# Mutating a minibinder against Mediator subunit 21

The target is Mediator of RNA polymerase II transcription subunit 21, from Mucoromycotina.

Target sequence: MDRLTQLQDAIDAMARMFTNSIYYVHEKSGMAELNPEIPVTQPKVQADEPQIFQDNVRELVSDLVKKAKEIDALIELLPGIQQTEEQQMELLKSLEDENQQANREYQEAVKEMEQVKEQINRSLRAIADDTQQSSLK

Starting binder: SLVALARSLMPPEPSPVDRAVLATLARMDRLLASGGLLPVDYGEVEPESPRAITDAAREAIREHRRRN

Structure prediction before any mutation:
Amino acid sequence: MDRLTQLQDAIDAMARMFTNSIYYVHEKSGMAELNPEIPVTQPKVQADEPQIFQDNVRELVSDLVKKAKEIDALIELLPGIQQTEEQQMELLKSLEDENQQANREYQEAVKEMEQVKEQINRSLRAIADDTQQSSLK
Amino acid sequence: SLVALARSLMPPEPSPVDRAVLATLARMDRLLASGGLLPVDYGEVEPESPRAITDAAREAIREHRRRN
């Protein structure tokens, strides 16, 4: 029963993702097509973002595929195999795996932010050195 | 194409849920190819996508129950 509710919630979430994705593509694609070269007469940010639009659509596709894999995993593990003893073990394992993956993603994001911060600091020092060299010229 | 991108992220043999995703993405590819004209199908065919996902999930559940 709770397993069916969790599966239903995942299906509902995916259906919302489908609807939001279709709405996003329909809205942004129409505006981008009408104004391929944006005149400055009407400042709509959507038409200036063909690269951002592609990145957002790629994320939507990636998210949809990932959610579908999660639903398939729930289907294979929860219904039809064993409903009793392994349901508790499966829940604990799934939560532990999600927690470990979230921790890894968090640690990777922190490392990336530290690397970006170091690159910015190195670039700022290089710009300062170049500014001094330009002044000496 | 969105369908091609999704296939690159999926296993070679898509599940019923993966096929529902591909069908939805094919619809999005058609919207993009149509040049952004506004179809008025949103109000009447919007529930069709959730039903496709539900039917695919039910079929996948039935297959696994019969195997086990």
């Amino acid at each position: 029963m709770d397993r069916l509710t969790q599966l239903q919630d995942a299906i509902d979430a995916m259906a919302r993702m489908f609807t939001n994705s279709i709405y996003y593509v329909h809205e942004k694609s129409g505006m981008a097509e009408l104004n391929p070269e944006i005149p400055v007469t009407q400042p709509k940010v959507q038409a200036d973002e063909p690269q951002i639009f592609q990145d957002n659509v790629r994320e939507l596709v990636s998210d949809l595929v990932k959610k579908a894999k999660e639903i398939d995993a729930l289907i294979e593990l929860l219904p039809g195999i064993q409903q009793t003893e392994e349901q508790q073990m499966e829940l604990l394992k799934s939560l532990e795996d999600e927690n470990q993956q979230a921790n890894r993603e968090y640690q990777e994001a922190v490392k990336e932010m530290e690397q970006v911060k170091e690159q910015i600091n190195r670039s700022l020092r290089a710009i300062a050195d170049d500014t001094q060299q330009s002044s000496l010229k | 194409s969105l369908v091609a991108l999704a296939r690159s992220l999926m296993p070679p043999e898509p599940s019923p849920v993966d096929r529902a995703v591909l069908a939805t993405l094919a619809r999005m590819d058609r919207l993009l190819a149509s040049g952004g004209l506004l179809p008025v199908d949103y109000g009447e065919v919007e529930p069709e996508s959730p039903r496709a996902i539900t039917d695919a999930a039910r079929e996948a559940i039935r297959e696994h129950r019969r195997r086990n």

Every structure and every change in binding below is a computer prediction rather than a measurement.

1. What does M10L+I53L do to the starting binder, our first parent sequence? The binder's M10, in a loop, touches target V65, while I53 in helix 3 rests on target I11, M14, A15 and F18. Predicted affinity holds level, and neither mutation is kept. The leucines preserve these contacts except I11, and binder L9 leaves target S62. Similar hydrophobic side chains seem to do much the same job.

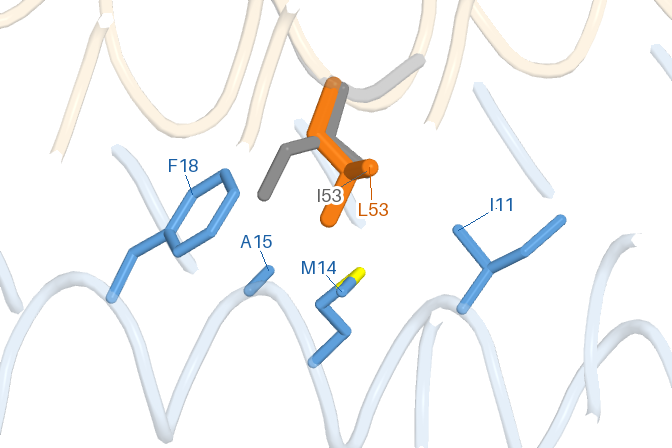
I53L beside target I11, M14, A15 and F18, with the old side chain gray, the new one orange and target residues blue. Throughout, dashed lines are the polar contacts of just the one model drawn; the text counts only contacts that most of the models share.

2. How does L2G+P50R fare? L2 in helix 1 lies against target V57 and V61, and P50 in helix 3 grazes target A15. The variant is inferior by the score. Its placement is too uncertain to read contacts from, though glycine has no side chain to replace the leucine's packing.

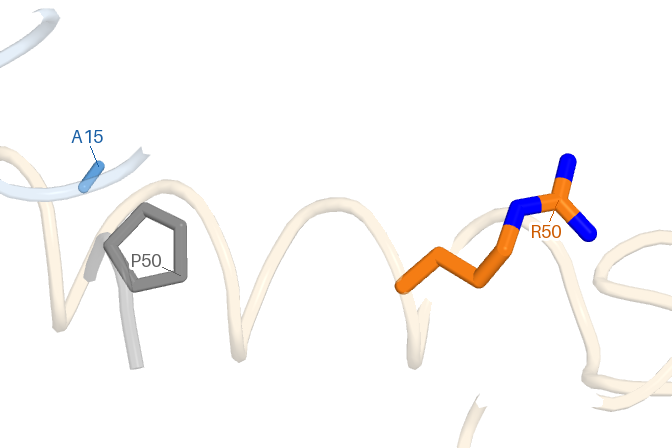
P50R overlaid on the parent sequence's pose, near target A15.

3. What happens with L32V+H64L? L32 in helix 2 contacts target V25 and F53, while H64 in helix 3 skims target I75, E76 and G80. Computed binding goes down. V32 holds only F53, L64 brushes target L78, and the binder shifts. Despite new contacts elsewhere, its I53 leaves target M14, A15 and F18, a plausible source of the loss.

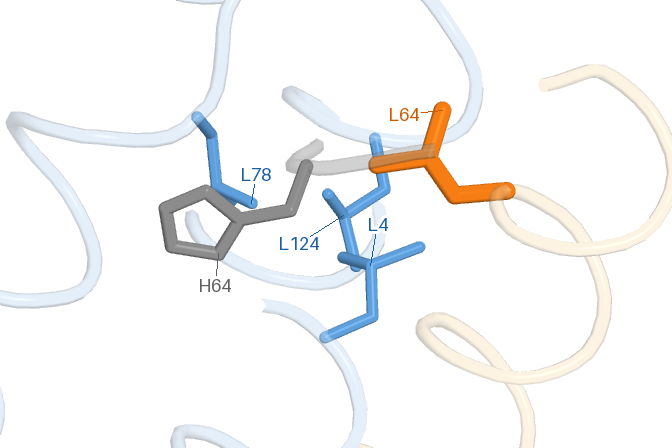
H64L with target L4, L78 and L124.

4. Where does L5A+L25F+I61Q land? L5 in helix 1 touches target R58 and V61, L25 in helix 2 shares V61, and I61 in helix 3 just reaches target L7 and I75. The predicted effect is negative. No reliable arrangement emerges, so the cause is unclear, although resizing two side chains around target V61 could spoil their fit.

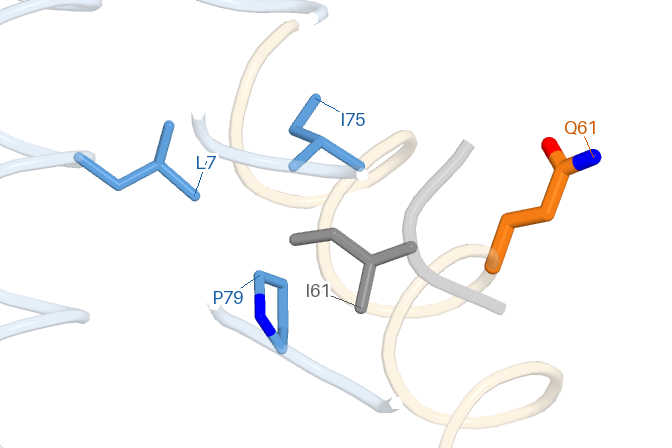
I61Q overlaid on the parent sequence's pose, with target L7, I75 and P79.

5. What comes of L31I+G43D? L31 in helix 2 lightly touches target H26, and G43 in helix 3 has no consistent partner. Predicted affinity increases, and this variant becomes the parent sequence. I31 settles against target V25, while D43 finds no lasting contact. Isoleucine branches closer to the backbone than leucine and may fit this hydrophobic spot better, but neither mutation is tested alone.

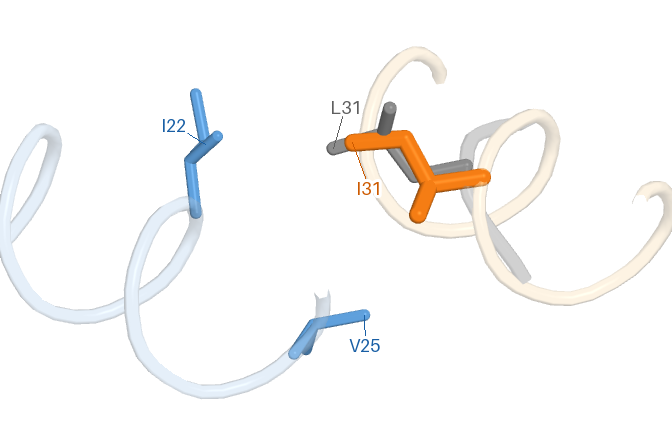
L31I next to target I22 and V25.

6. How does the binder respond to L9G+V17L? L9 in helix 1 meets target S62 and V65, and V17 in helix 2 sits among target M14, A68 and I71. The modelled interaction gets weaker. G9 offers only a backbone hydrogen bond to target K69, and L17 retains only I71. Reduced packing at either site could be responsible, and glycine may also loosen the helix.

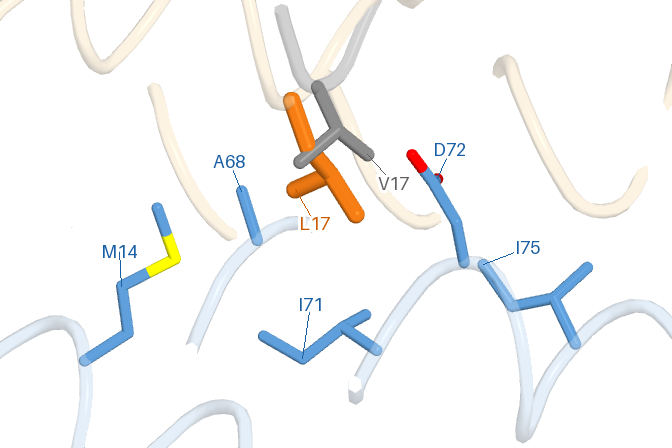
V17L among target M14, A68, I71, D72 and I75.

7. What about L9Q alone, replacing the same leucine on target S62 and V65? Computed binding is essentially unchanged, so the parent sequence stays. Q9 still leans on V65, and its backbone hydrogen-bonds to target K69. Glutamine's methylene groups apparently supply enough packing despite its polar tip.

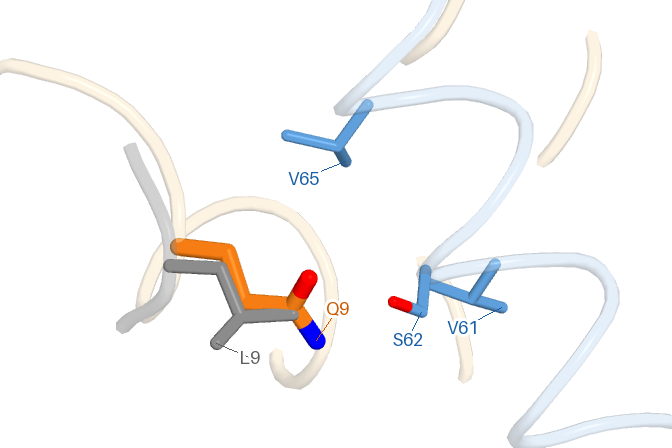
L9Q alongside target V61, S62 and V65.

8. What does L9Q+L32V+I53A produce? In the parent sequence, L9 touches target S62 and V65, L32 touches target V25 and F53, and I53 touches target M14, A15 and F18. Predicted affinity increases sharply, and all three mutations are carried forward. Q9 keeps V65, V32 keeps both partners, and A53 touches just A15. Binder E46 and S49 gain hydrogen bonds to target Y23 and T19, respectively, and binder V17 reaches target D72. The small alanine may let helix 3 seat better, though the gain belongs to the combination.

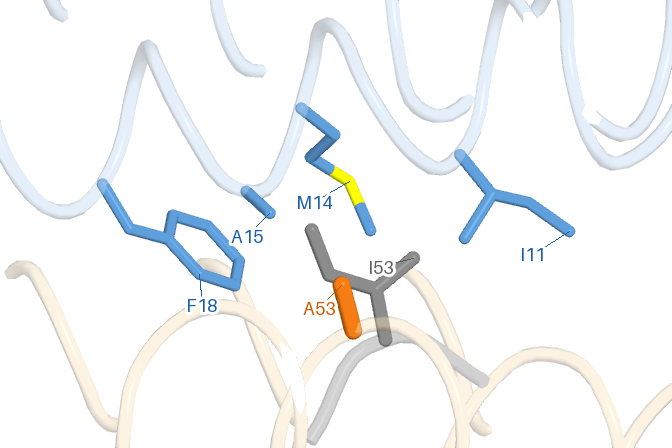
I53A facing target I11, M14, A15 and F18.

9. How does L25A+V32I+A53P compare? L25 rests on target V61, V32 on target V25 and F53, and A53 on target A15. This variant is far inferior by the score. I32 preserves both contacts, but A25 and P53 have no stable partners, and the binder moves. Alanine is probably too short to reach V61, and proline, lacking a backbone NH, may distort helix 3.

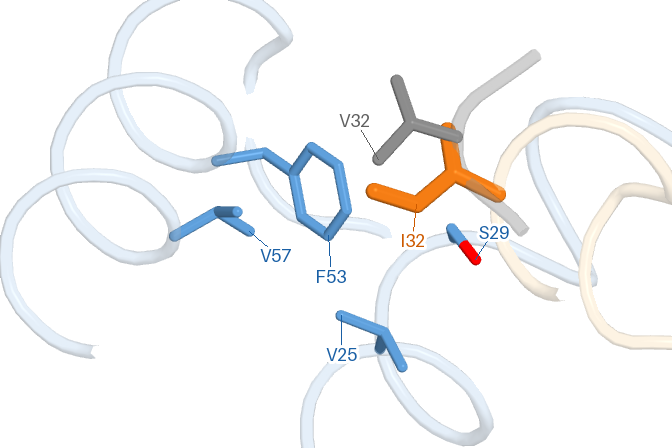
V32I with target V25, S29, F53 and V57.

10. What is the effect of S15H? This loop serine hydrogen-bonds to target D72. Computed binding goes down steeply. H15 presses against D72 without that bond, and binder V17 loses its contact with the same aspartate. The site seems to suit a compact hydroxyl, whose geometry a bulky ring cannot reproduce.

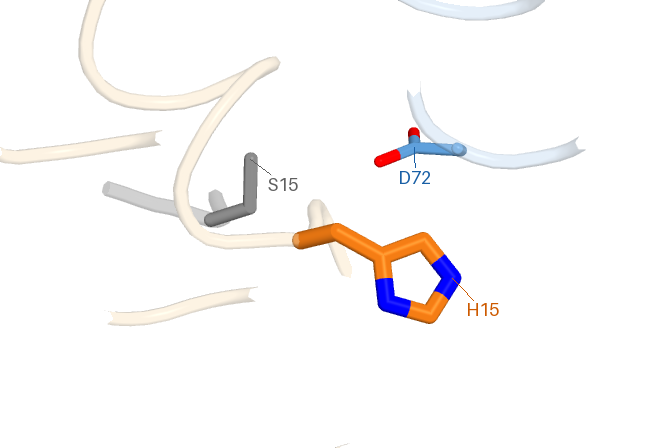
S15H beside target D72.

11. What follows from E44Y+V45L+R58E, all in helix 3? E44 grazes target Y106, V45 nestles against target T19, I22 and Y23, and binder R58 touches target L92 and forms a salt bridge with target E96. The modelled interaction gets weaker. Y44 and L45 make no persistent contacts, E58 sits near the equally negative E96, and binder Y42 loses its hydrogen bond to target H26. Lost packing and charge repulsion may both contribute.

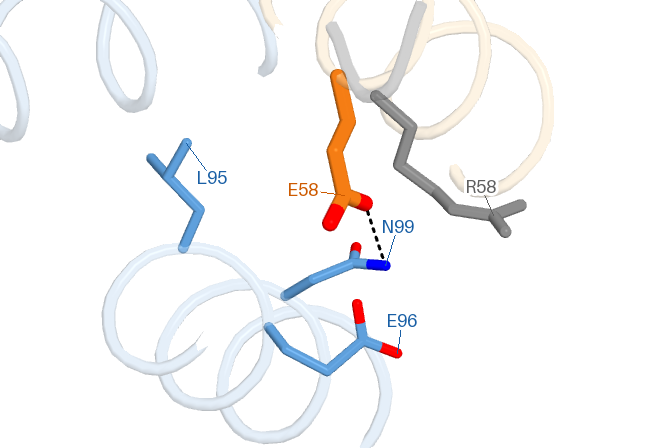
Binder R58E near target L95, E96 and N99.

12. How does H64F play out? The histidine now lies against target I75, E76 and L78. The predicted effect is strongly negative. F64 instead contacts target P79 and I81, and the binder shifts, breaking the hydrogen bond from its E46 to target Y23 and reducing packing by its Y42 and V45. The nonpolar ring may favor a different patch and pull helix 3 out of position.

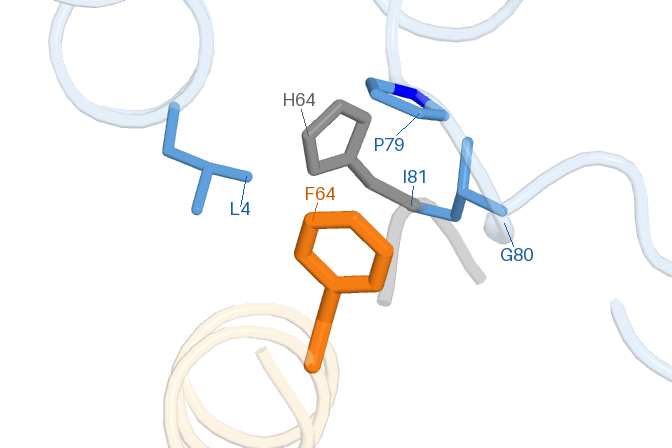
H64F with target L4, P79, G80 and I81.

13. What does Y42L change? This helix 3 tyrosine lies on target Y23 and H26 and hydrogen-bonds to target H26 and E27. Predicted affinity decreases. L42 holds none of these contacts, probably because leucine has neither the ring's reach nor its hydroxyl.

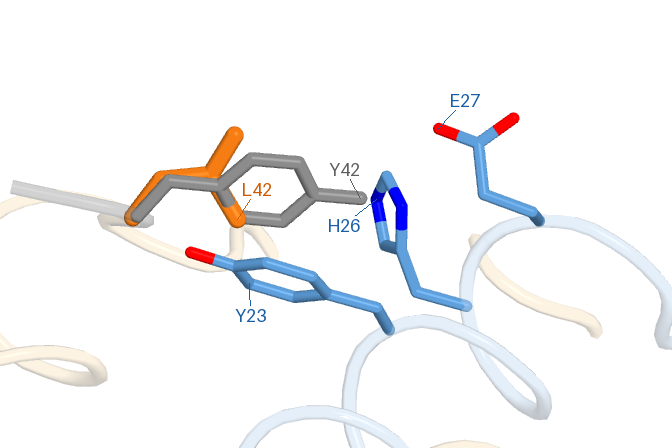
Y42L opposite target Y23, H26 and E27.

14. Where does D43Y+R51H leave the binder? In helix 3, D43 now touches target Y106, while R51 contacts target N99 and hydrogen-bonds to target N103. Computed binding goes down. Y43 has no regular partner, and H51 keeps only N99. Binder Y42 also loses its packing on target Y23 and its bond to target H26, so part of the cost may be indirect.

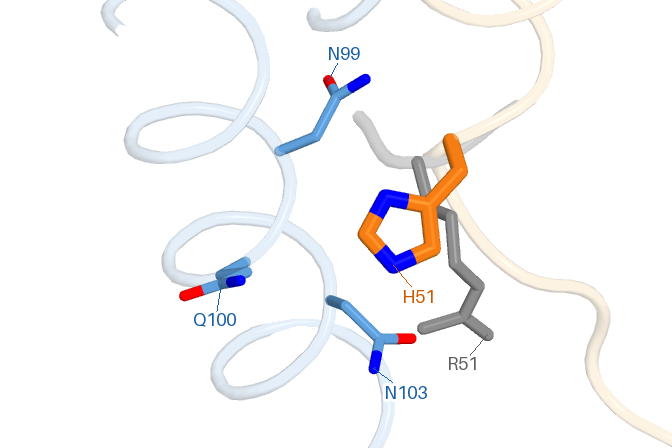
R51H near target N99, Q100 and N103.

15. What results from L5E+R51K+I61R? L5 touches target R58 and V61, R51 meets target N99 and N103, and I61 now sits among target I75, L78, L91 and L92. The modelled interaction gets much weaker. E5 gains a salt bridge to target R58 but gives up V61, K51 and R61 lose steady contact, and the binder repositions. Putting charges in two hydrophobic sites likely costs more than the bridge returns.

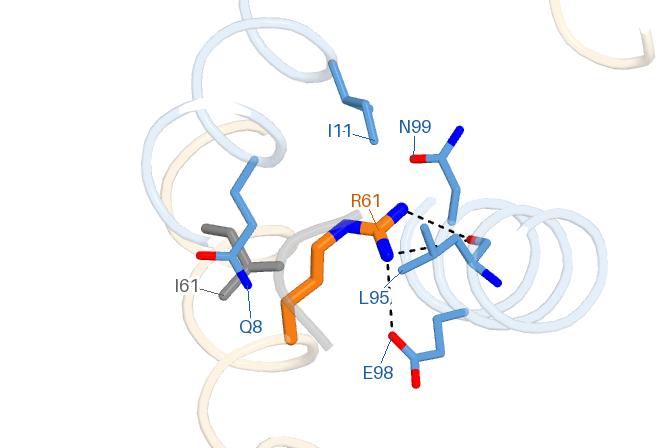
I61R with target Q8, I11, L95, E98 and N99.

16. How does P47R fare? This helix 3 proline rests against target Y106. The variant is superior by the score and becomes the parent sequence. R47 has no consistent target partner, but binder S49 gains contact with target A15. Removing a proline may relax the helix, although the contacts alone do not clearly explain the gain.

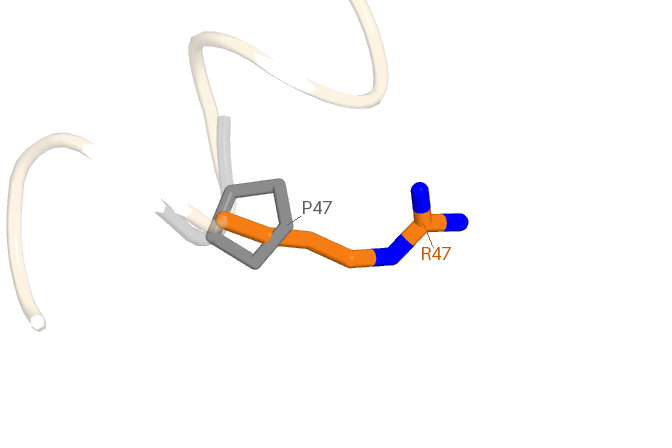
P47R, with no target residue close enough to draw.

17. What does L5Q+A6L+L25Y bring? L5 contacts target R58 and V61, its neighbor A6 skims target V61 and V65, and L25 also touches V61. Predicted affinity decreases. L6 and Y25 both lean on V61, with Y25 hydrogen-bonding to its backbone and reaching target L64. However, Q5 disengages, binder L2 leaves V61, and binder M28 leaves target I22. The larger residues may displace useful packing.

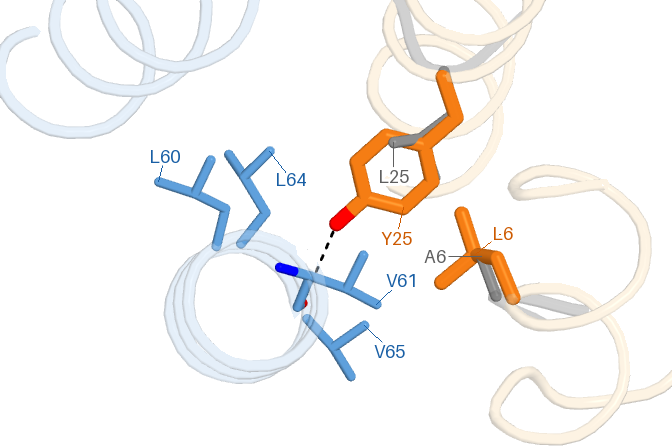
L25Y and A6L around target L60, V61, L64 and V65.

18. What happens with R51L? In the current parent sequence, R51 has no stable contact with the target. Computed binding goes down by a wide margin. L51 settles on target A15 and F18 as the binder shifts, while binder Y42 loses packing on target H26 and its bond to target E27, and binder V45 leaves target Y23. A new hydrophobic contact may be drawing the binder into a poorer overall fit.

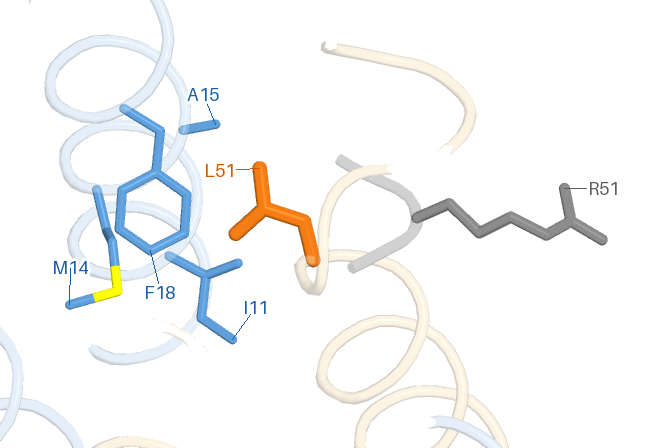
R51L beside target I11, M14, A15 and F18.

19. How does D18A+Y42I+R51E compare? D18 in helix 2 sits near the like-charged target D72, Y42 engages target Y23, H26 and E27, and R51 has no steady partner. The predicted effect is about neutral, and the parent sequence stays. A18 grazes target A68, I42 keeps only Y23, and E51 remains free. Relief from charge repulsion may offset the tyrosine's lost bonds, but this variant cannot separate the effects.

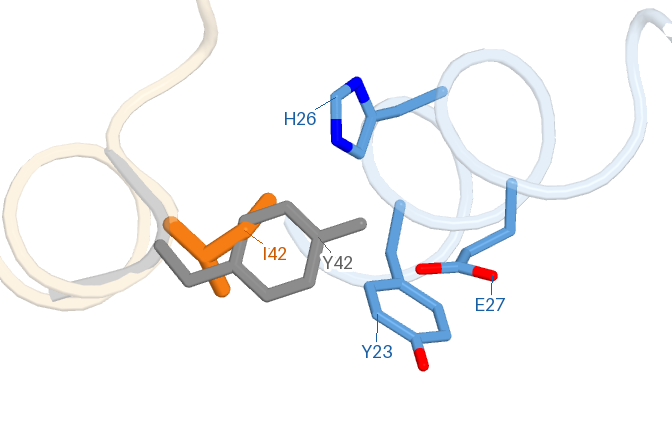
Y42I facing target Y23, H26 and E27.

The best design overall is variant 16, which carries L9Q+L31I+L32V+G43D+P47R+I53A. It is far superior to the start by the score, and its interface is predicted with confidence.

Final sequence: SLVALARSQMPPEPSPVDRAVLATLARMDRIVASGGLLPVDYDEVERESPRAATDAAREAIREHRRRN

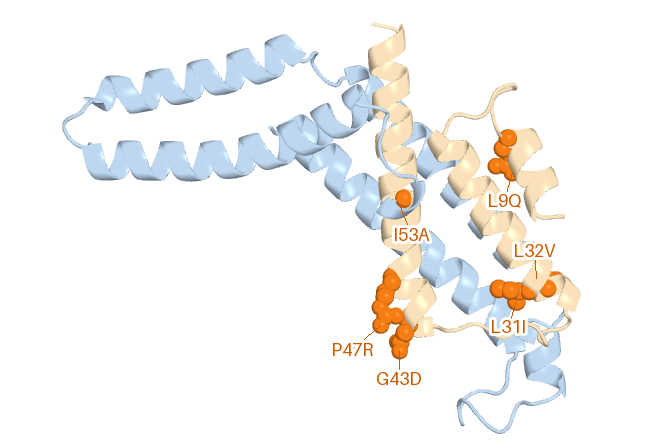
The final complex, with the target pale blue, the binder pale orange and side chains that differ from the start as orange spheres.

The predictions favor a binder that covers the target's hydrophobic helix faces with side chains of matching size. Binder L2, L5 and L25 surround target V61, and binder V17 fits among target M14, A68 and I71. Binder V21 and T24 cover target F18, while binder M28, I31 and V32 gather on target V25. In helix 3, V45 meets target T19, I22 and Y23, and I61 meets target I75 and L78. Alanine at binder position 53 is favored, at least together with Q9 and V32, as is arginine over proline at 47.

The favored polar contacts are hydrogen bonds from binder S15 to target D72, E46 to target Y23, S49 to target T19, and Y42 to target H26 and E27. Single mutations support a small hydroxyl at binder position 15, histidine over phenylalanine at 64, and tyrosine over leucine at 42, although one combination loses that tyrosine at no net predicted cost.

The predictions disfavor leucine at binder position 51, along with combinations that put glycine or charges into hydrophobic contacts or proline at 53. Above all, they suggest avoiding a new local contact that comes at the price of moving the binder off the ones it already has.